# A minibinder against an ArsR-type helix-turn-helix protein

The binder covered a mostly helical surface on an HTH arsR-type domain-containing protein from unclassified Candidatus Omnitrophota. That surface joined the target's N-terminal region to a C-terminal helical stretch, with hydrophobic side chains flanked by charged ones.

Target sequence: MITEKTLDNILNSKSKIAIIRLFVSKTVDFKATGREVAKLTCFSAPAAHAALKELFNQGILKLDNIGKQHIYSLDNDNRITRKILKPMFKEEVSLKSELKDG

Starting binder, 65 residues: SELEEFIREVVEANLNDEINEVLRSGDPRAILRALIDFALEEDDEEKEKKLYRYLIRLIYIIYPR

Predicted starting complex, target first:
């Protein structure tokens, strides 16, 4: 078990899960500031900023400093993102659709 | 409880002995870790789809909306 970080430490809070869901639901070009993320996920700015920092440190998000802005984006080449996060939340959408139709 | 029902269902799916031992521990974070690690190594698309659905259900048990 030699992973870059334990995966249970990525999916370990409501805010981190909501942020991951947000980013994987968008196009690969999606970028957002911490303020925009807080608005889109309905978490407080401090909660969103803390979760974004953790996800960046864990290699899930990338951070670009453009001018005075801190712009986050999903690292689409990350193996955990490709193998787990993207397909898992894709199944979440499918499951919700099946329950609604059933 | 929802967690006990989930554990029983996944044990019955009999993924492997190591997973079943973690499931019987009742520790939801340990179970989450074990299922993710198993999903990372799985190549069969139908098995992966089941694993992703288990992960989703477990996340909702640990972190309800």
């Amino acid at each position: 078990m030699i992973t870059e970080k334990t995966l249970d430490n990525i999916l370990n809070s409501k805010s981190k899960i909501a942020i991951i869901r947000l980013f994987v639901s968008k196009t690969v070009d999606f970028k957002a500031t911490g303020r925009e993320v807080a608005k889109l996920t309905c978490f407080s700015a401090p909660a969103a900023h803390a979760a974004l920092k953790e996800l960046f440190n864990q290699g899930i998000l990338k951070l670009d400093n453009i001018g005075k802005q801190h712009i986050y984006s999903l690292d689409n080449d990350n193996r955990i993102t490709r193998k787990i996060l993207k397909p898992m939340f894709k199944e979440e959408v499918s499951l919700k659709s099946e329950l609604k139709d059933g | 409880s929802e967690l006990e029902e989930f554990i029983r269902e996944v044990v019955e799916a009999n993924l492997n002995d190591e997973i079943n031992e973690v499931l019987r521990s009742g520790d939801p974070r340990a179970i989450l870790r074990a299922l993710i690690d198993f999903a990372l190594e799985e190549d069969d698309e139908e098995k992966e789809k089941k694993l992703y659905r288990y992960l989703i259900r477990l996340i909702y048990i640990i972190y309800p909306r």

All structures and binding effects were computed rather than measured, and may be mistaken. Each round placed substitutions in the running best, initially the starting binder. Substituted positions always belong to the binder.

## Round 1

L40→R, E42→D and I56→V were combined. L40 (helix 3) had packed against target L7, K83 and I84, loop residue E42 had hydrogen-bonded through backbone to target K83, and I56 (helix 4) had touched target M88, E91 and E92. Predicted binding deteriorated sharply versus the running best. No reliable docked arrangement emerged. Charge at a hydrophobic contact may have hurt, but no substitution could be singled out.

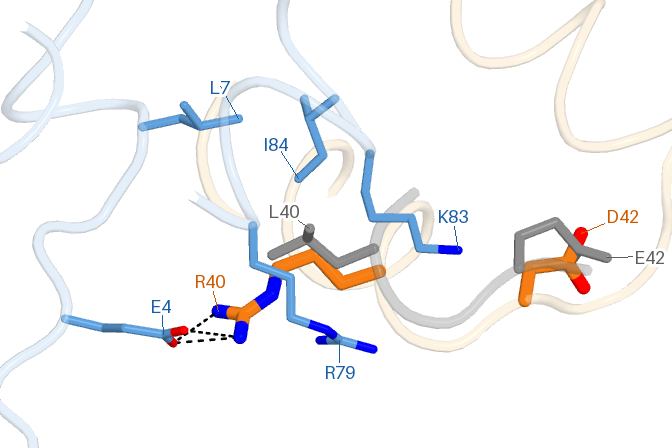
L40→R and E42→D near target L7, K83 and I84, with old side chains gray, new ones orange and target residues blue. Here and below, any dashes link polar atoms that lie close in one sampled model; some don't hold up in repeat predictions, and the text doesn't count them.

## Round 2

I56→L alone replaced the isoleucine lying against target M88, E91 and E92. Modelled binding resembled that of the running best, which stayed in place. Leucine kept M88 and E92 while binder R53 packed on E91, suggesting that either isomer could fill this space.

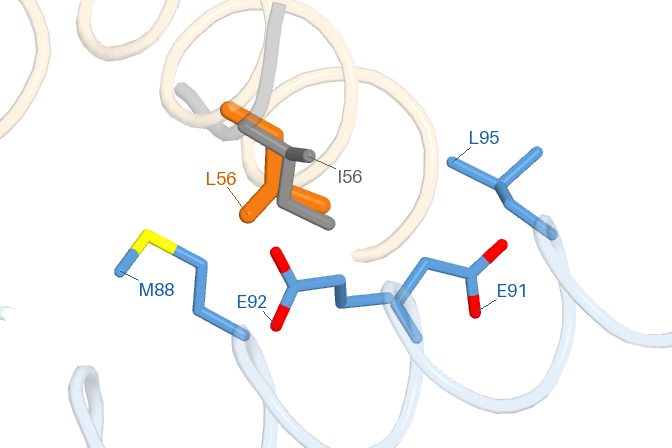
I56→L beside target M88, E91 and E92.

## Round 3

Y52→L removed a helix 4 tyrosine that hydrogen-bonded to the target's K83 backbone and packed on its I84, P87, M88 and E91. Once it was introduced, the predicted interaction weakened, and it was dropped. Leucine retained the hydrophobic contacts but lost E91 and the hydrogen bond, a likely cost of removing the ring and hydroxyl.

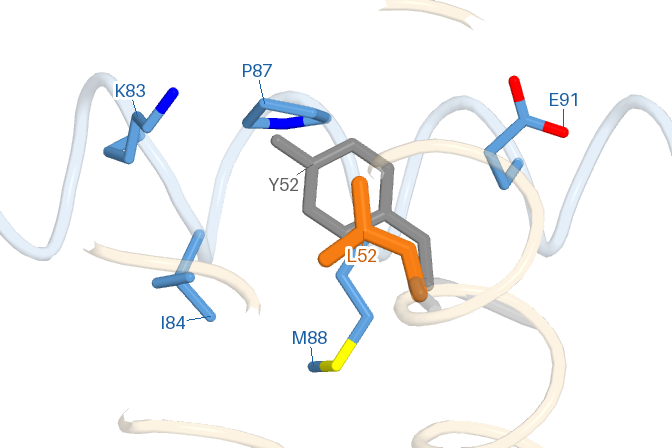
Y52→L among target K83, I84, P87 and M88.

## Round 4

Y52→W put a larger ring in place of the same tyrosine. Next to the running best, this variant was predicted to bind far worse. Tryptophan preserved the packing but not the hydrogen bond. Binder E42 and E48 also lost their bonds to target K83, and binder R29 its salt bridge to target D8. Extra bulk probably disturbed the surrounding fit, and tyrosine stayed.

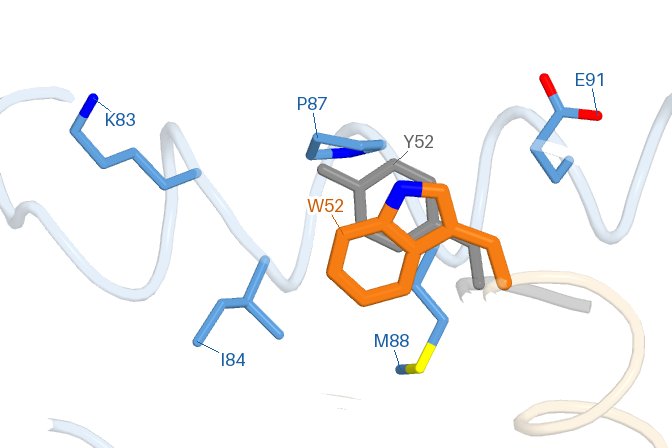
Y52→W among target K83, I84, P87 and M88.

## Round 5

R33→S shortened a helix 3 residue that formed a salt bridge with target D8. With it applied, expected binding stayed flat, so arginine remained. Serine scarcely reached D8, and binder R29 lost its bridge too, suggesting that these pairs contributed little in this design.

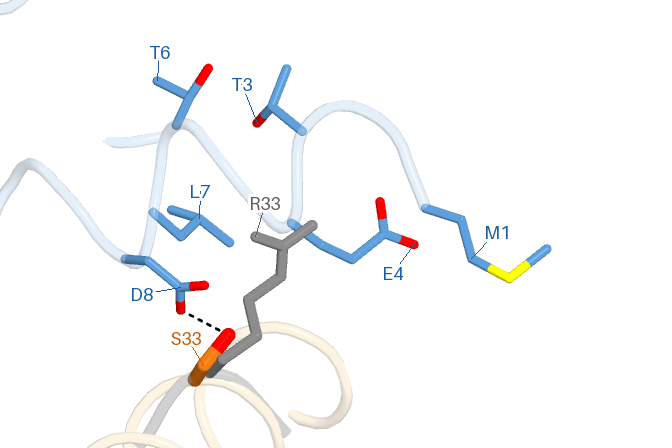
R33→S near target E4, L7 and D8.

## Round 6

E48→Q neutralized a helix 4 partner in a salt bridge with target K83. The computed verdict was essentially unchanged binding, and the running best stood. Glutamine only grazed K83, so the charge appeared dispensable.

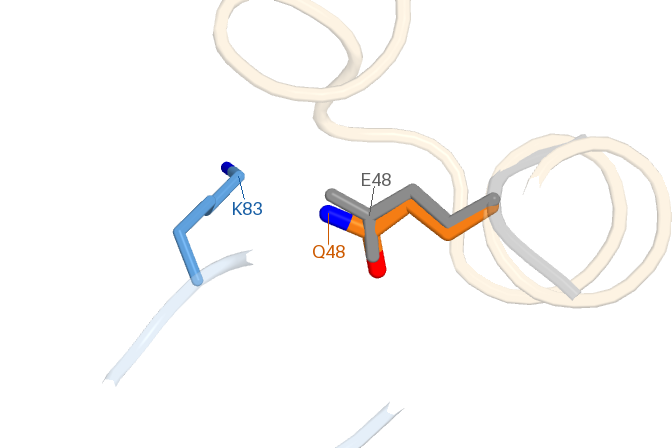
E48→Q beside target K83.

## Round 7

Y60→K replaced a helix 4 tyrosine hydrogen-bonded to target E92. Predicted binding deteriorated greatly, and the substitution was discarded. Lysine formed a salt bridge with E92 but also approached target K96. Repulsion and loss of the ring may have outweighed the new pairing.

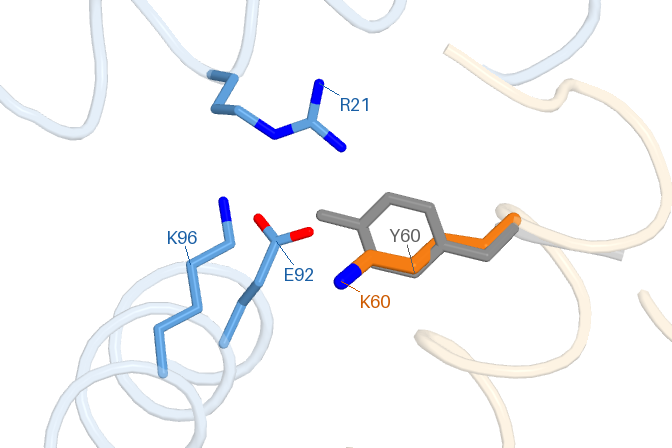
Y60→K near target R21, E92 and K96.

## Round 8

L32→H changed a helix 3 leucine in marginal contact with target L11. Modelled binding trailed that of the running best, so leucine was kept. Histidine packed against target D8, which did not explain the decline, although a polar ring might have suited the binder's own packing less well.

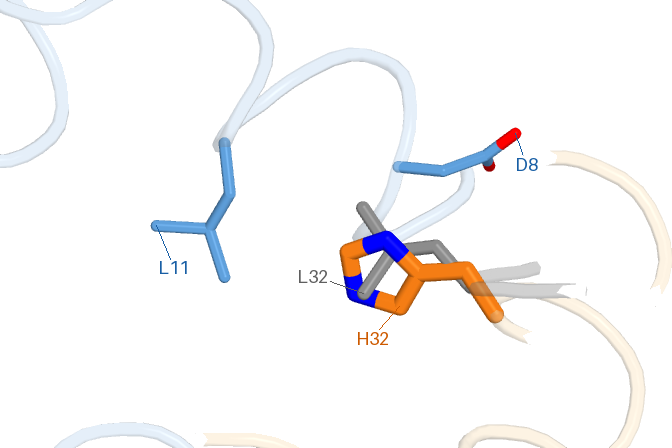
L32→H near target D8 and L11.

## Round 9

D37→E lengthened a helix 3 side chain that only brushed target M1 and L7. The predicted interaction strengthened, and this became the running best. Glutamate packed on target E4 and L7. Its extra methylene probably added enough contact to offset the like charge of E4.

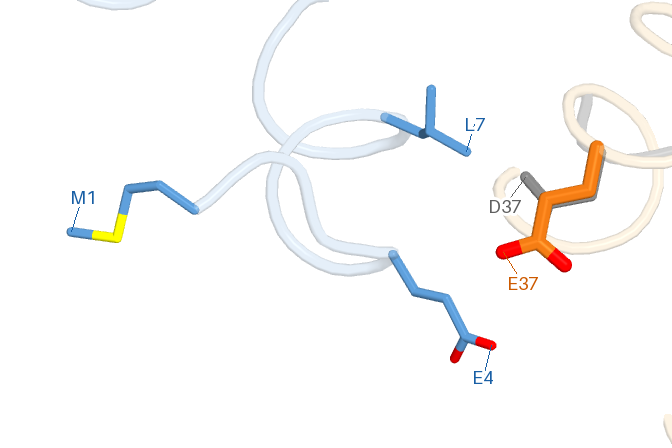
D37→E near target M1, E4 and L7.

## Round 10

L40→V, E48→R and K49→E came together. L40 had packed on target L7, K83 and I84, with a backbone hydrogen bond to target R79. E48 had paired with target K83, and K49 had rested on target E91. The variant was predicted to bind much worse than the running best and was set aside. Valine reached only I84, R48 found no stable partner, and E49 sat near the like-charged E91. Lost packing and repulsion were both plausible causes.

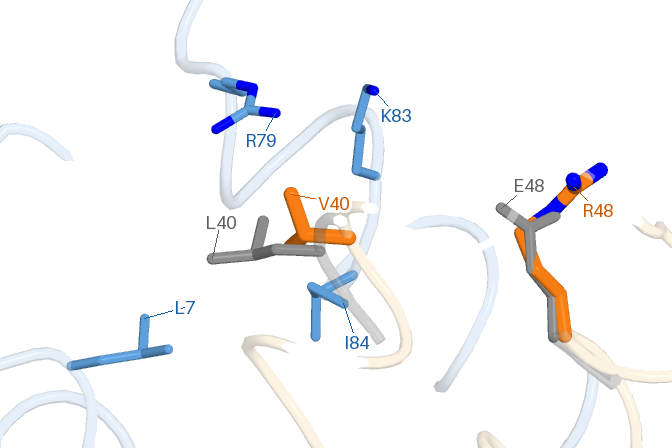
L40→V and E48→R near target L7, R79, K83 and I84.

## Round 11

R65→Q altered the binder's last residue, whose positive charge lay near target K96. Expected binding went up, and the substitution was carried forward. Glutamine lightly touched target R21, and binder R33 gained contact with target K5. Relief of repulsion was the likely benefit.

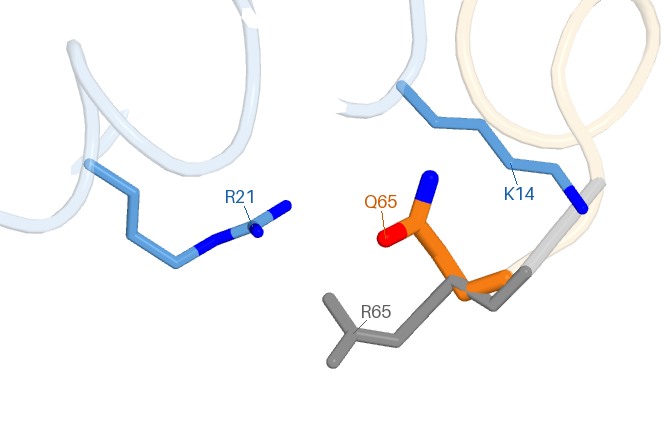
R65→Q near target K14 and R21.

## Round 12

R29→M replaced a helix 3 arginine that had a salt bridge to target D8 and a hydrogen bond to target N9. The computed verdict was weaker binding, so arginine stayed. Methionine packed on target D8 and N12 without those polar bonds, and binder P64 lost its backbone hydrogen bond to target K14. Losing arginine's polar contacts may have mattered here, although the D8 bridge had seemed expendable in round 5.

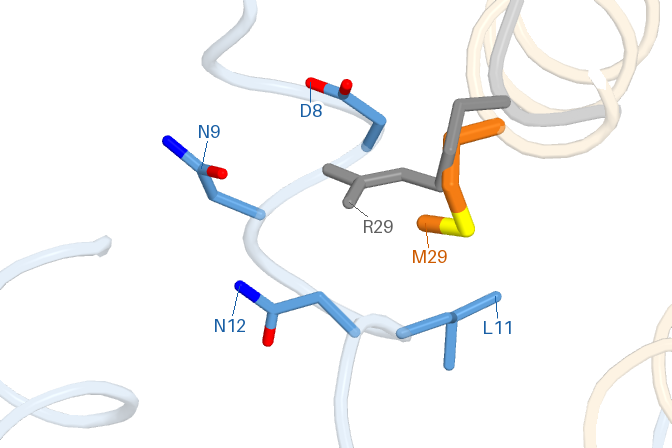
R29→M near target D8, N9 and N12.

## Round 13

L55→M changed a helix 4 leucine resting on target M88. Predicted binding held steady, leaving the running best in place. Methionine kept M88 and also reached target I84, apparently an equivalent hydrophobic fit.

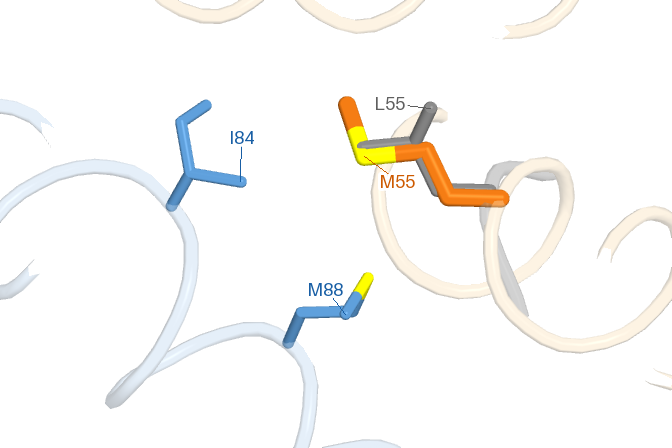
L55→M beside target I84 and M88.

## Round 14

L55→A truncated that same leucine against target M88. Modelled binding fell far behind that of the running best, and alanine was not kept. It hardly reached M88, and although binder I36 now packed there, the short side chain probably left a gap.

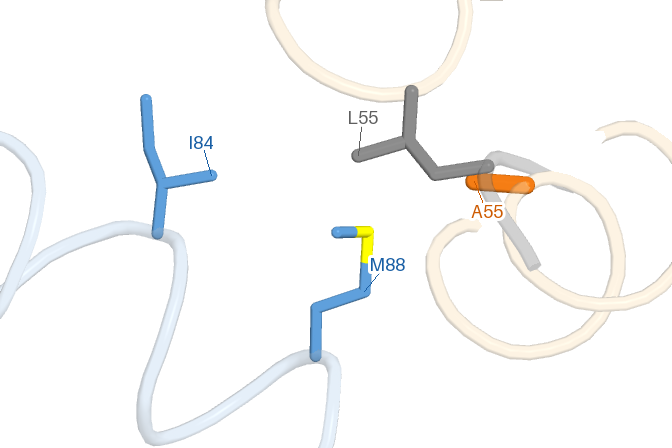
L55→A beside target I84 and M88.

## Round 15

L32→M, E37→K and E41→K were combined in helix 3. L32 had packed on target D8, E37 had grazed target E4, K5 and L7, and E41 had formed a salt bridge with target R79. The predicted interaction weakened greatly, and all were discarded. M32 kept D8 and K37 packed on E4, but K41 had no lasting contact, and binder L40 lost its hydrogen bond to R79. Reversing the charge beside R79 was a plausible cause, though never tested alone.

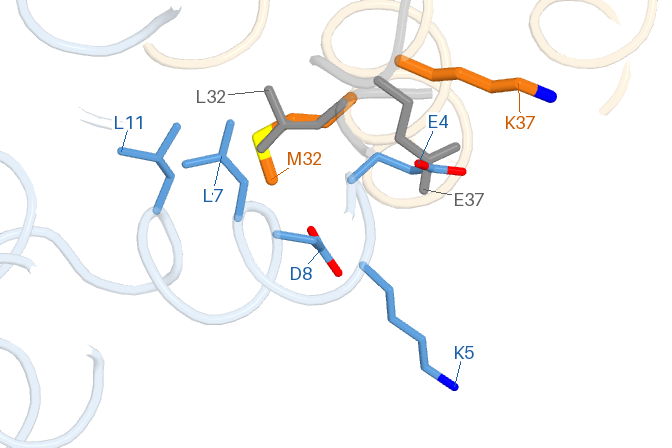
L32→M and E37→K near target E4, L7 and D8.

## Round 16

I36→M, E48→L and L55→M were made together. I36 (helix 3) had packed on target L7 and I84, E48 had paired with target K83, and L55 had touched target M88. The variant was predicted to bind better and became the running best. Both methionines kept their predecessors' partners, and L48 packed on K83. Binder R33 and E37 gained packing on target L7, while binder R29 lost its bonds to target D8 and N9. Better nonpolar packing may have been responsible. L55→M alone had been neutral, but credit could not be assigned.

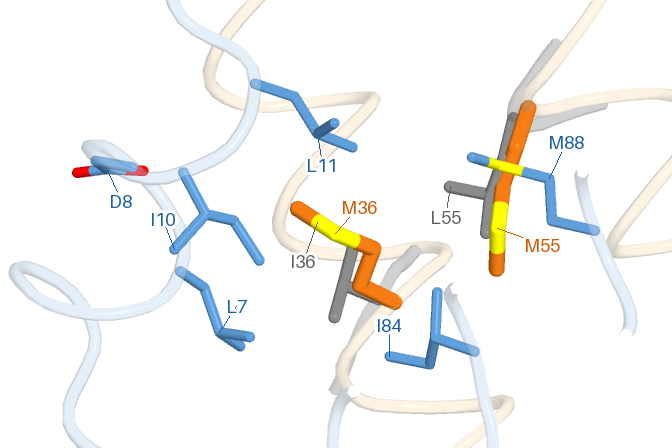
I36→M and L55→M near target L7, I84 and M88.

## Round 17

R29→M was tried again, with arginine now only skimming target D8 and N12. Expected binding stayed flat, and the running best stood. Methionine packed on N12, and binder P64 again lost its bond to target K14. Unlike in round 12, arginine had no polar bonds to give up, which probably explained the difference.

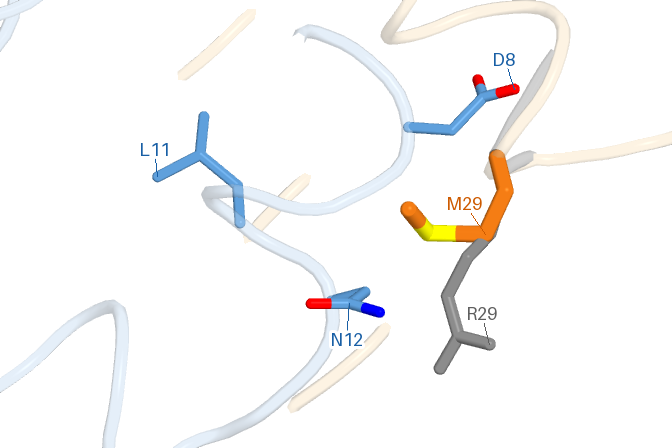
R29→M near target D8, L11 and N12.

## The resulting design

The overall best came from round 16 and carried I36→M, D37→E, E48→L, L55→M and R65→Q. It was predicted to bind far better than the starting binder, with a confidently modelled interface.

Final binder: SELEEFIREVVEANLNDEINEVLRSGDPRAILRALMEFALEEDDEEKLKKLYRYMIRLIYIIYPQ

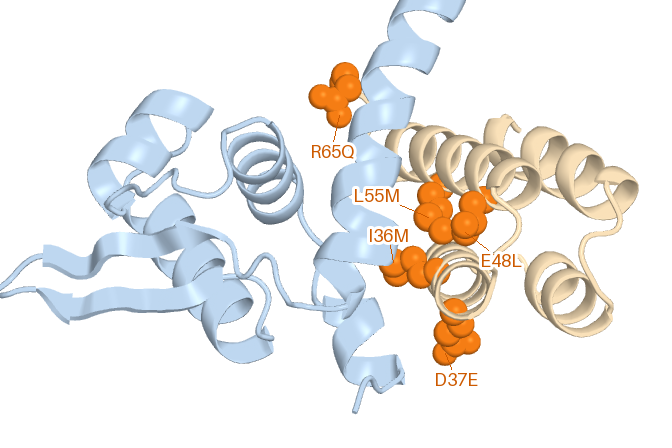
The whole final complex, with the target pale blue, the binder pale orange and side chains that differ from the start as orange spheres.

## What the predictions favored

The predictions favored substantial hydrophobic side chains at binder positions 36, 40, 55, 56 and 59, covering target L7, I84 and M88. Leucine or methionine served at 55, where alanine fared badly, and isoleucine or leucine served at 56. Tyrosine was preferred at 52, where it combined packing with a hydrogen bond to the target's K83 backbone, and at 60, beside target E92. Binder Y63 and P64 held the target's N12 to K14 stretch but were never varied.

At the edges, the predictions favored leucine over histidine at binder position 32, glutamate over aspartate at 37, and glutamine over arginine at 65. Charge at 33 and 48 appeared optional, while arginine at 29 seemed useful only when engaged with the target. The clearest things to avoid were positive charge near target K96 and replacing Y52 with leucine or tryptophan. Shortening or charging L40 and reversing E41 opposite target R79 also looked risky, though that evidence came only from combined substitutions.